Minibinder mutations against adenosylcobinamide amidohydrolase

A methionine on a surface helix, close to a tryptophan and to loops bearing charged residues, marks the binding site on this adenosylcobinamide amidohydrolase from Hyphomicrobiales. The structures and binding effects described here are all computed, and none has been measured.

Target sequence: MRQIEYASGQVAEETGAQGTHPQRLPIELSHKPRVLLATFGEPQKMLSWSLTKPGFQVASQVAWIEIRDADLPADQDAEEIIVNRIAAAKLTEAITLITSRDVSRHHVAQVAVEDVVATCVNTVGLANAERIGQRFAPPSTPLGTINTLVHISEPLSGGALVEAITIAAQARTTAILDSRVSRSGVAITGTGTDCIVVAAPPGGSVRFAGLHTAIGEAIGAAVYHAMRDGIATWLQDTETMRLAVRVES

Starting binder, 69 residues: MSESEERKKRIKIIAEILKEYYEKGRLDDDILYAMYEYFPEEKDILDKVYEIYKKTGDIEKVLEFLKKA

Co-folded model of the target and the binder:
Amino acid sequence: MRQIEYASGQVAEETGAQGTHPQRLPIELSHKPRVLLATFGEPQKMLSWSLTKPGFQVASQVAWIEIRDADLPADQDAEEIIVNRIAAAKLTEAITLITSRDVSRHHVAQVAVEDVVATCVNTVGLANAERIGQRFAPPSTPLGTINTLVHISEPLSGGALVEAITIAAQARTTAILDSRVSRSGVAITGTGTDCIVVAAPPGGSVRFAGLHTAIGEAIGAAVYHAMRDGIATWLQDTETMRLAVRVES
Amino acid sequence: MSESEERKKRIKIIAEILKEYYEKGRLDDDILYAMYEYFPEEKDILDKVYEIYKKTGDIEKVLEFLKKA
Repeated sequence: MRQIEYASGQVAEETGAQGTHPQRLPIELSHKPRVLLATFGEPQKMLSWSLTKPGFQVASQVAWIEIRDADLPADQDAEEIIVNRIAAAKLTEAITLITSRDVSRHHVAQVAVEDVVATCVNTVGLANAERIGQRFAPPSTPLGTINTLVHISEPLSGGALVEAITIAAQARTTAILDSRVSRSGVAITGTGTDCIVVAAPPGGSVRFAGLHTAIGEAIGAAVYHAMRDGIATWLQDTETMRLAVRVES
Repeated sequence: MSESEERKKRIKIIAEILKEYYEKGRLDDDILYAMYEYFPEEKDILDKVYEIYKKTGDIEKVLEFLKKA
């Protein structure tokens, strides 16, 4: 029987304390009002479908930007407002992740498998979540958002980056399913506006990141654990509502 | 309990929840939208709550509306 060495792969060795700076993190996290910024010590190869810098990119920063509907007047172009906010914050070179979730409610998980290390940072909002292949009717609007960054310590080829995104998506979905979160009696698998950023060092010598590889295992476990923590925080943050409905009924 | 009494009780619970989340600094848009999932019977009230809060950012105006609903 094989086991993931999650406990040995945790950053900070389970200190978990506020203000902890894990000794093996590849990134520096900084938190300002409405912005969570992940900064790498050197440029990374990245792949995502983010609004502002989609596709294959080289970047040193990933930023979660908390935007609320009150920030987006109906008589103005929402994307233009967002782009202008990014420029004003001097984040035009960053991969940006737009969320309605309080970015202080983020999570970090790190997993080592053999010599491979994966680090995940996410924010989890599950309002109006969806089931893959089975959209709710009427369509869910507005939507919750799950935004995920996962970094792997190995230099991935373009093909391996594509494969790595599939591993992260599977891990996110598995964590949601294992948490038994539902909407209207249907098990949900994600949100409509989520995004995943995969980041790796420059170079491209590693060709594969499948489930059977140490790379795929590390990515999967890091994303899974950060998702489970994010779901737990979401459930905590919505607990009063859930308890109120049960007492009402 | 009659349907009218159940509705008034739900509206009071909604107001208490919104006030609690606001006071704790946890009332983000994702949390606000979750209320539609937990109180689907009160969609019309929640639409009005959302409209007031989006326009004003003022929880006291939301709570005043809910007292009168």

The binder's first two helices lie against the target's Met241, while its third reaches the target's Asp69. Each variant mutates the template, meaning the best binder so far, and is compared with it.

Arg26Asn/Lys54Asn replaces a loop arginine that forms a salt bridge with target Asp237 and a helix 3 lysine that rests on target Asp69 and Ala70. Compared with the template, it produces looser predicted binding. No reliable binding pose emerges. Losing two positive charges near aspartates may be the cause, though their effects cannot be separated.

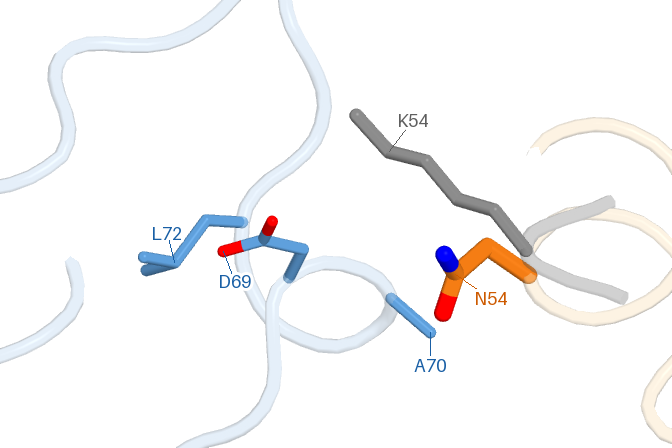
Lys54Asn overlaid on the template's pose near target Asp69, Ala70 and Leu72, with the old side chain gray, the new one orange and target residues blue. In every panel, a dashed line is a polar contact in that particular model; the text goes by what most predictions agree on, which may be fewer bonds.

Ile17Val/Arg26Ser shortens a helix 1 residue touching target Thr240 and Met241 and removes the same salt bridge. Should the binder carry both, its affinity is expected to hold about steady. Val17 keeps only Thr240 and Ser26 has no lasting partner, so the bridge appears dispensable here. The template stays.

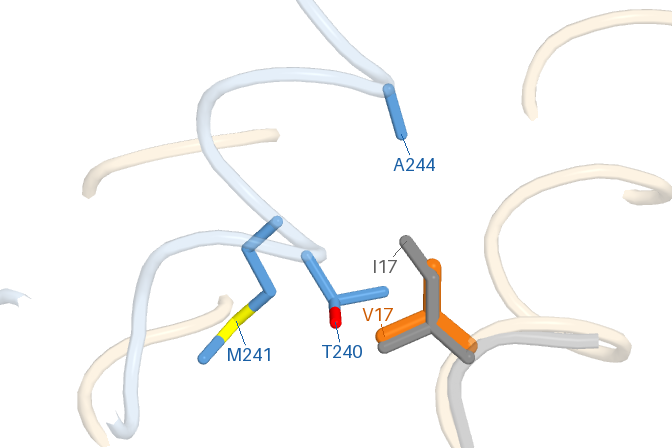
Ile17Val beside target Thr240, Met241 and Ala244.

Ile31Asp changes a helix 2 residue that leans on target Asp237. Carrying it, the binder is predicted to be weaker than the template. The model finds no dependable pose, plausibly because the two carboxylates would repel each other.

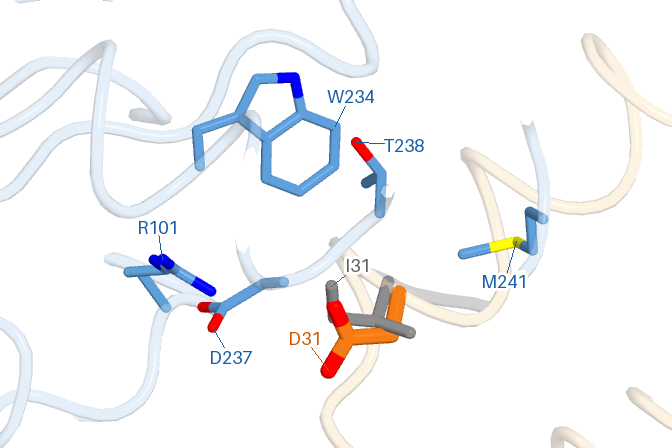
Ile31Asp among target Trp234, Asp237, Thr238 and Met241.

Tyr50Trp enlarges a helix 3 ring that touches and hydrogen-bonds to target Asp69. Modelled binding is roughly equivalent to the template's. Tryptophan keeps both interactions, suggesting that either ring can serve as a donor. The mutation is not kept.

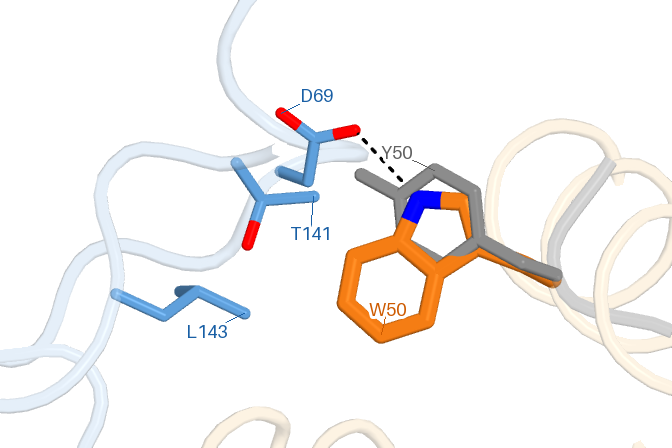
Tyr50Trp near target Asp69, Thr141 and Leu143.

Tyr33Gly removes a helix 2 side chain that hydrogen-bonds to target Asp69 and lies against Pro142. With this mutation, affinity is predicted to rise. Gly33 only grazes the target, but binder Asp29 gains a backbone hydrogen bond with target Ser100, and binder Asp30 gains bonds to target Trp234 and the Leu126 backbone. Removing the ring probably lets the helix settle closer. This becomes the template.

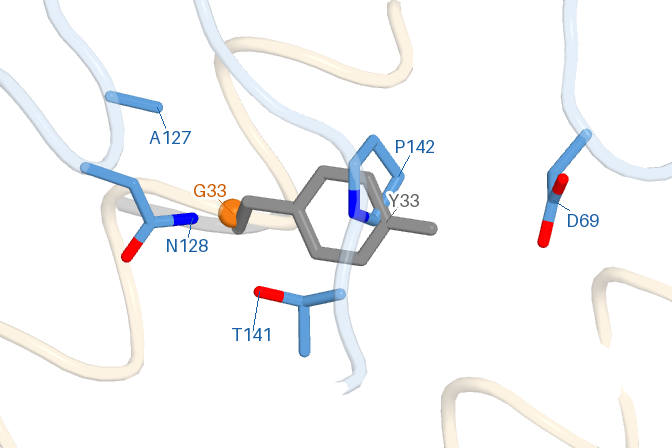
Tyr33Gly facing target Asp69, Ala127, Asn128 and Pro142.

Asp29Gln alters a helix 2 residue that touches target Arg68 and Pro142 and bonds to the backbones of Asp69 and Ser100. The resulting binder is computed to be weaker. Glutamine keeps both bonds and adds one to the Asp69 side chain, so the contacts do not explain the loss.

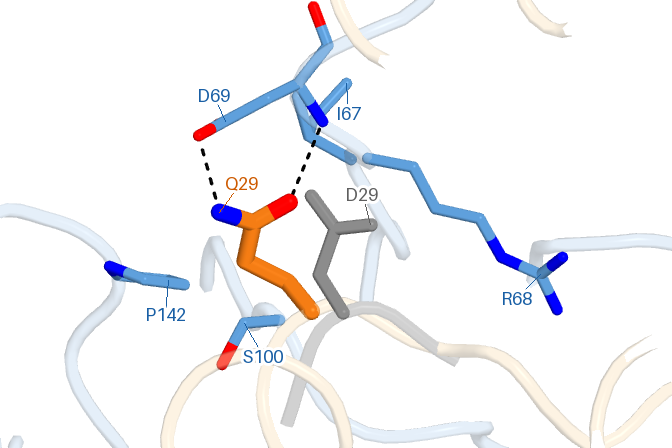
Asp29Gln near target Arg68, Asp69, Ser100 and Pro142.

Gly33Tyr/Tyr38Ile restores the ring where glycine skims the target's loops, and replaces a helix 2 tyrosine that lies on target Met241, Arg242 and Val245 and hydrogen-bonds to Arg242. The pair produces far looser predicted binding, with no trustworthy pose. It undoes the earlier gain, and isoleucine may also cover the target helix less well than a flat ring.

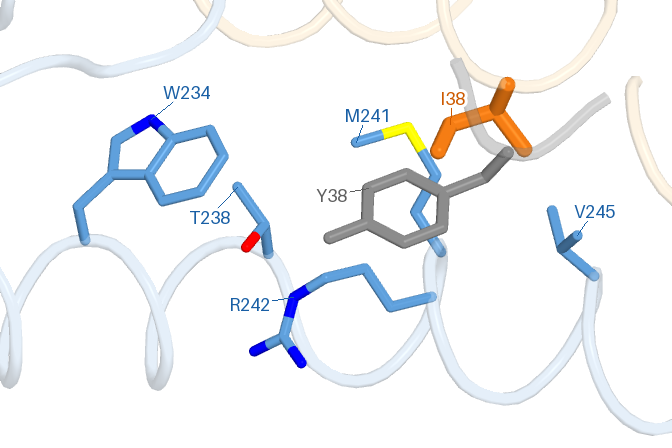
Tyr38Ile beside target Met241, Arg242 and Val245.

Tyr38Phe removes just the hydroxyl from that same tyrosine. Should the binder carry it, its affinity is expected to rise. Phe38 loses the bond to target Arg242 but touches the same three residues. This largely nonpolar patch seems to suit a ring with no polar group to bury. The variant is the new template.

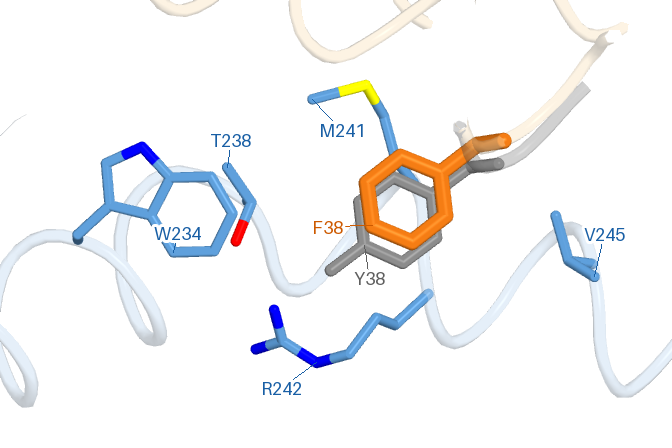
Tyr38Phe among target Thr238, Met241, Arg242 and Val245.

Lys54Asp reverses the charge of the lysine lying against target Asp69. Carrying it, the binder is predicted to be much weaker. Asp54 touches target Ala70 instead, and repulsion from Asp69 is a likely reason.

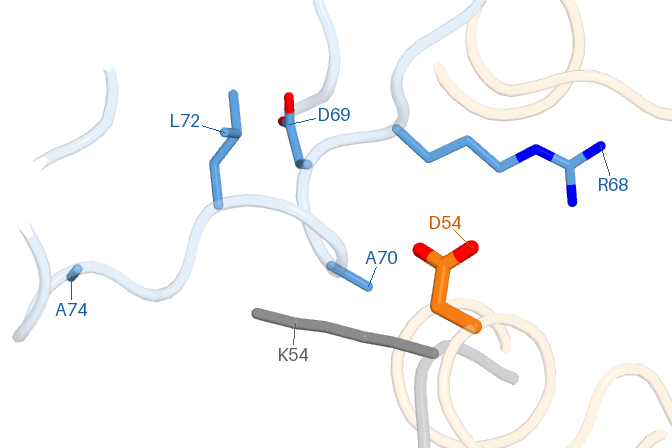
Lys54Asp near target Asp69, Ala70 and Leu72.

Tyr36Glu replaces a helix 2 ring resting on target Thr141. Against the template, it gives far looser modelled binding. Glu36 still reaches Thr141, but binder Asp29 and Asp30 each lose an interaction with target Ser100. The ring may help hold the helix in position.

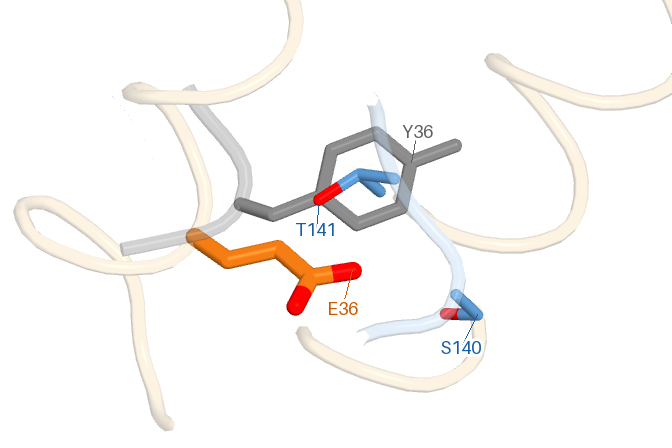
Tyr36Glu beside target Ser140 and Thr141.

Tyr21Gln changes a helix 1 residue that covers target Asp237 and Met241 and hydrogen-bonds to the Asp237 backbone. With glutamine there, affinity is predicted to fall. The bond survives but the packing does not, which suggests that the ring's surface matters.

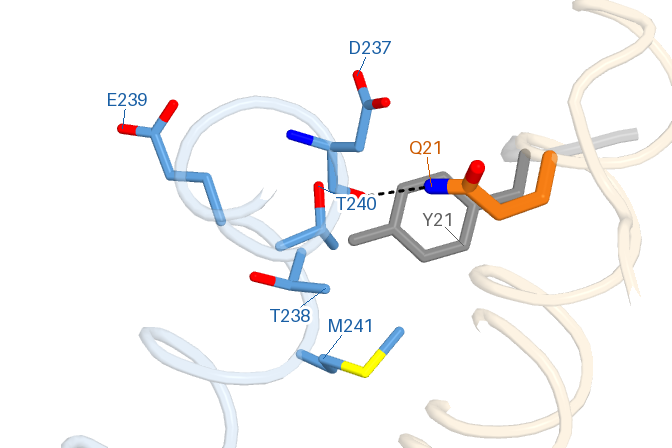
Tyr21Gln near target Asp237, Thr240 and Met241.

Ile13Phe/Glu20Lys alters two helix 1 residues, an isoleucine brushing target Ala244 and Glu248 and a glutamate that touches and hydrogen-bonds to target Thr240. This binder is expected to be much weaker than the template, and it has no convincing pose. Added bulk, the loss of the glutamate, or both could be responsible.

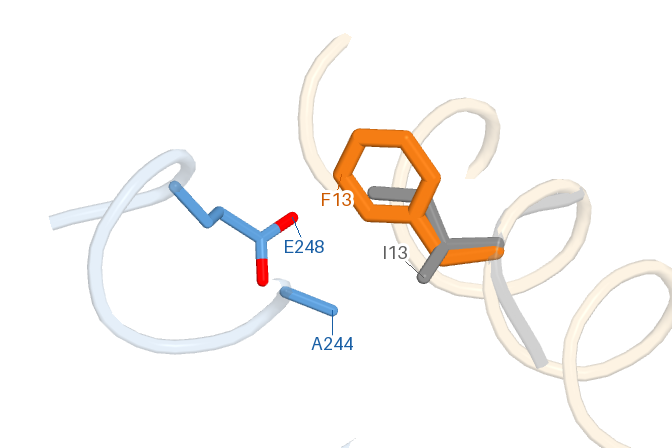
Ile13Phe overlaid on the template's pose near target Ala244 and Glu248.

Lys43Gln neutralizes a helix 3 residue that only just reaches target Ser140. It produces looser predicted binding. Gln43 has no stable partner, and binder Asp29 loses its backbone bond with target Ser100. The local contacts offer no clear reason.

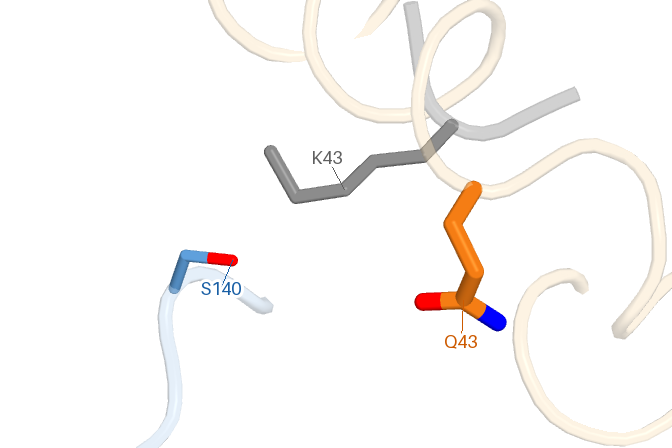
Lys43Gln near target Ser140.

Leu27Pro changes a loop residue in faint contact with target Arg68. Should the binder carry it, its computed affinity stays about level. Pro27 makes no persistent contact, and gains and losses nearby appear to cancel. The template is unchanged.

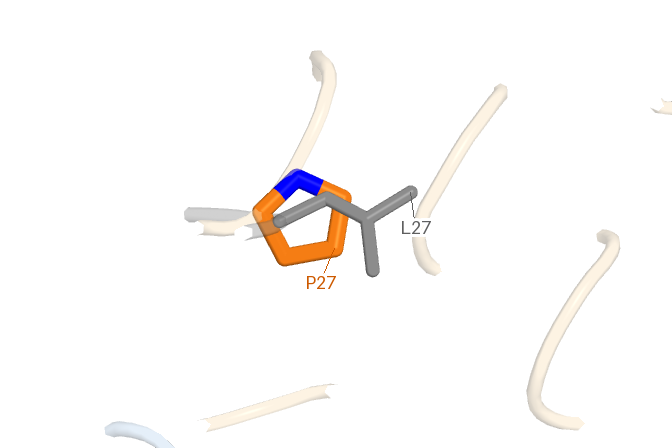
Leu27Pro, with no target residue close enough to be drawn.

Glu20Ile replaces only the glutamate bonded to target Thr240. Carrying it, the binder is predicted to be far weaker. Ile20 hardly reaches the threonine and cannot accept its hydrogen bond, and binder Asp30 loses a backbone bond with target Ser100. Together with the lysine variant, this points to a preference for an acceptor here.

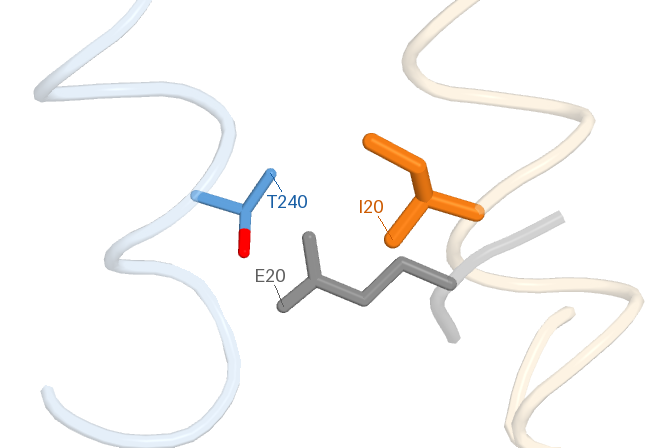
Glu20Ile beside target Thr240.

Asp29Gly/Ile31Met removes an aspartate that touches target Arg68, Ser100 and Pro142 and sits near the like-charged Asp69, and lengthens the isoleucine on target Asp237. The pair produces tighter predicted binding. Gly29 keeps the backbone bond with Ser100, while Met31 spreads across target Asp237, Thr238 and Met241. Less repulsion and fuller packing could each contribute, and both mutations enter the template.

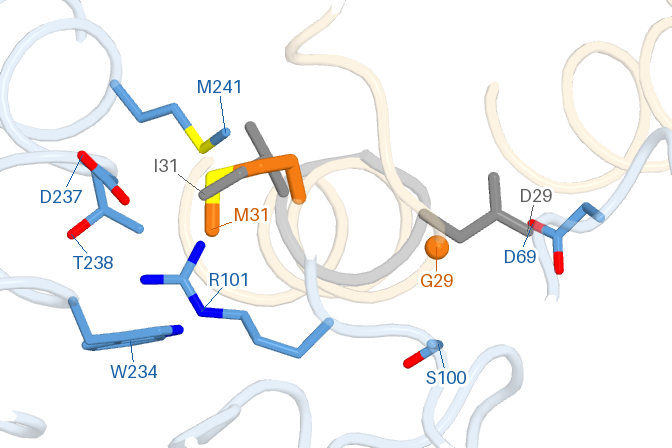
Asp29Gly/Ile31Met near target Asp69, Ser100, Asp237, Thr238 and Met241.

Gly29Arg/Tyr50Ala adds a long side chain at the glycine bonded to target Ser100 and removes the ring lying on target Asp69 and Pro142. With both, affinity is expected to fall. Arg29 forms a salt bridge with Asp69, but Ala50 scarcely reaches it, and binder Asp30 loses a bond to Ser100. Crowding or the missing ring may outweigh the new bridge.

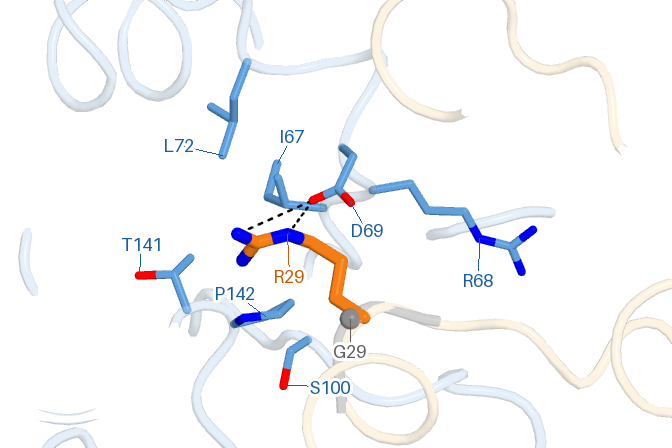
Gly29Arg among target Arg68, Asp69, Ser100 and Pro142.

The best design is Asp29Gly/Ile31Met/Tyr33Gly/Tyr38Phe. It is predicted to bind far better than the starting binder, and its interface is modelled with confidence.

Final sequence: MSESEERKKRIKIIAEILKEYYEKGRLDGDMLGAMYEFFPEEKDILDKVYEIYKKTGDIEKVLEFLKKA

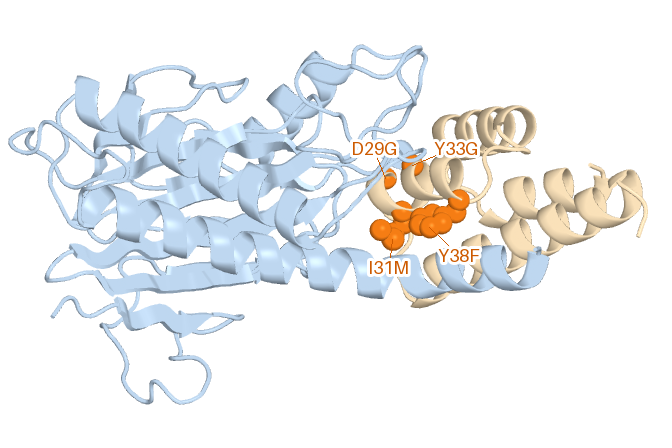
The final complex, with the target pale blue, the binder pale orange and side chains that differ from the start as orange spheres.

The predictions favor a binder whose second helix sits close to the target's loops. Glycine suits binder position 33 and, alongside Met31, position 29. Binder Asp30 ties this end down through hydrogen bonds to target Ser100, Trp234 and the Leu126 and Ala127 backbones, while binder Asp28 pairs with target Arg101. Around target Met241, the models favor nonpolar and aromatic cover from binder Tyr21, Met31 and Phe38, with room for either isoleucine or valine at 17.

At the edges, they favor keeping binder Glu20, Tyr36, Lys43 and Lys54, with tyrosine or tryptophan at 50. They disfavor acids at binder positions 31, 36 and 54, bulk at 33 and probably long side chains at 29. An extra hydrogen bond or salt bridge does not by itself improve predicted binding to this site.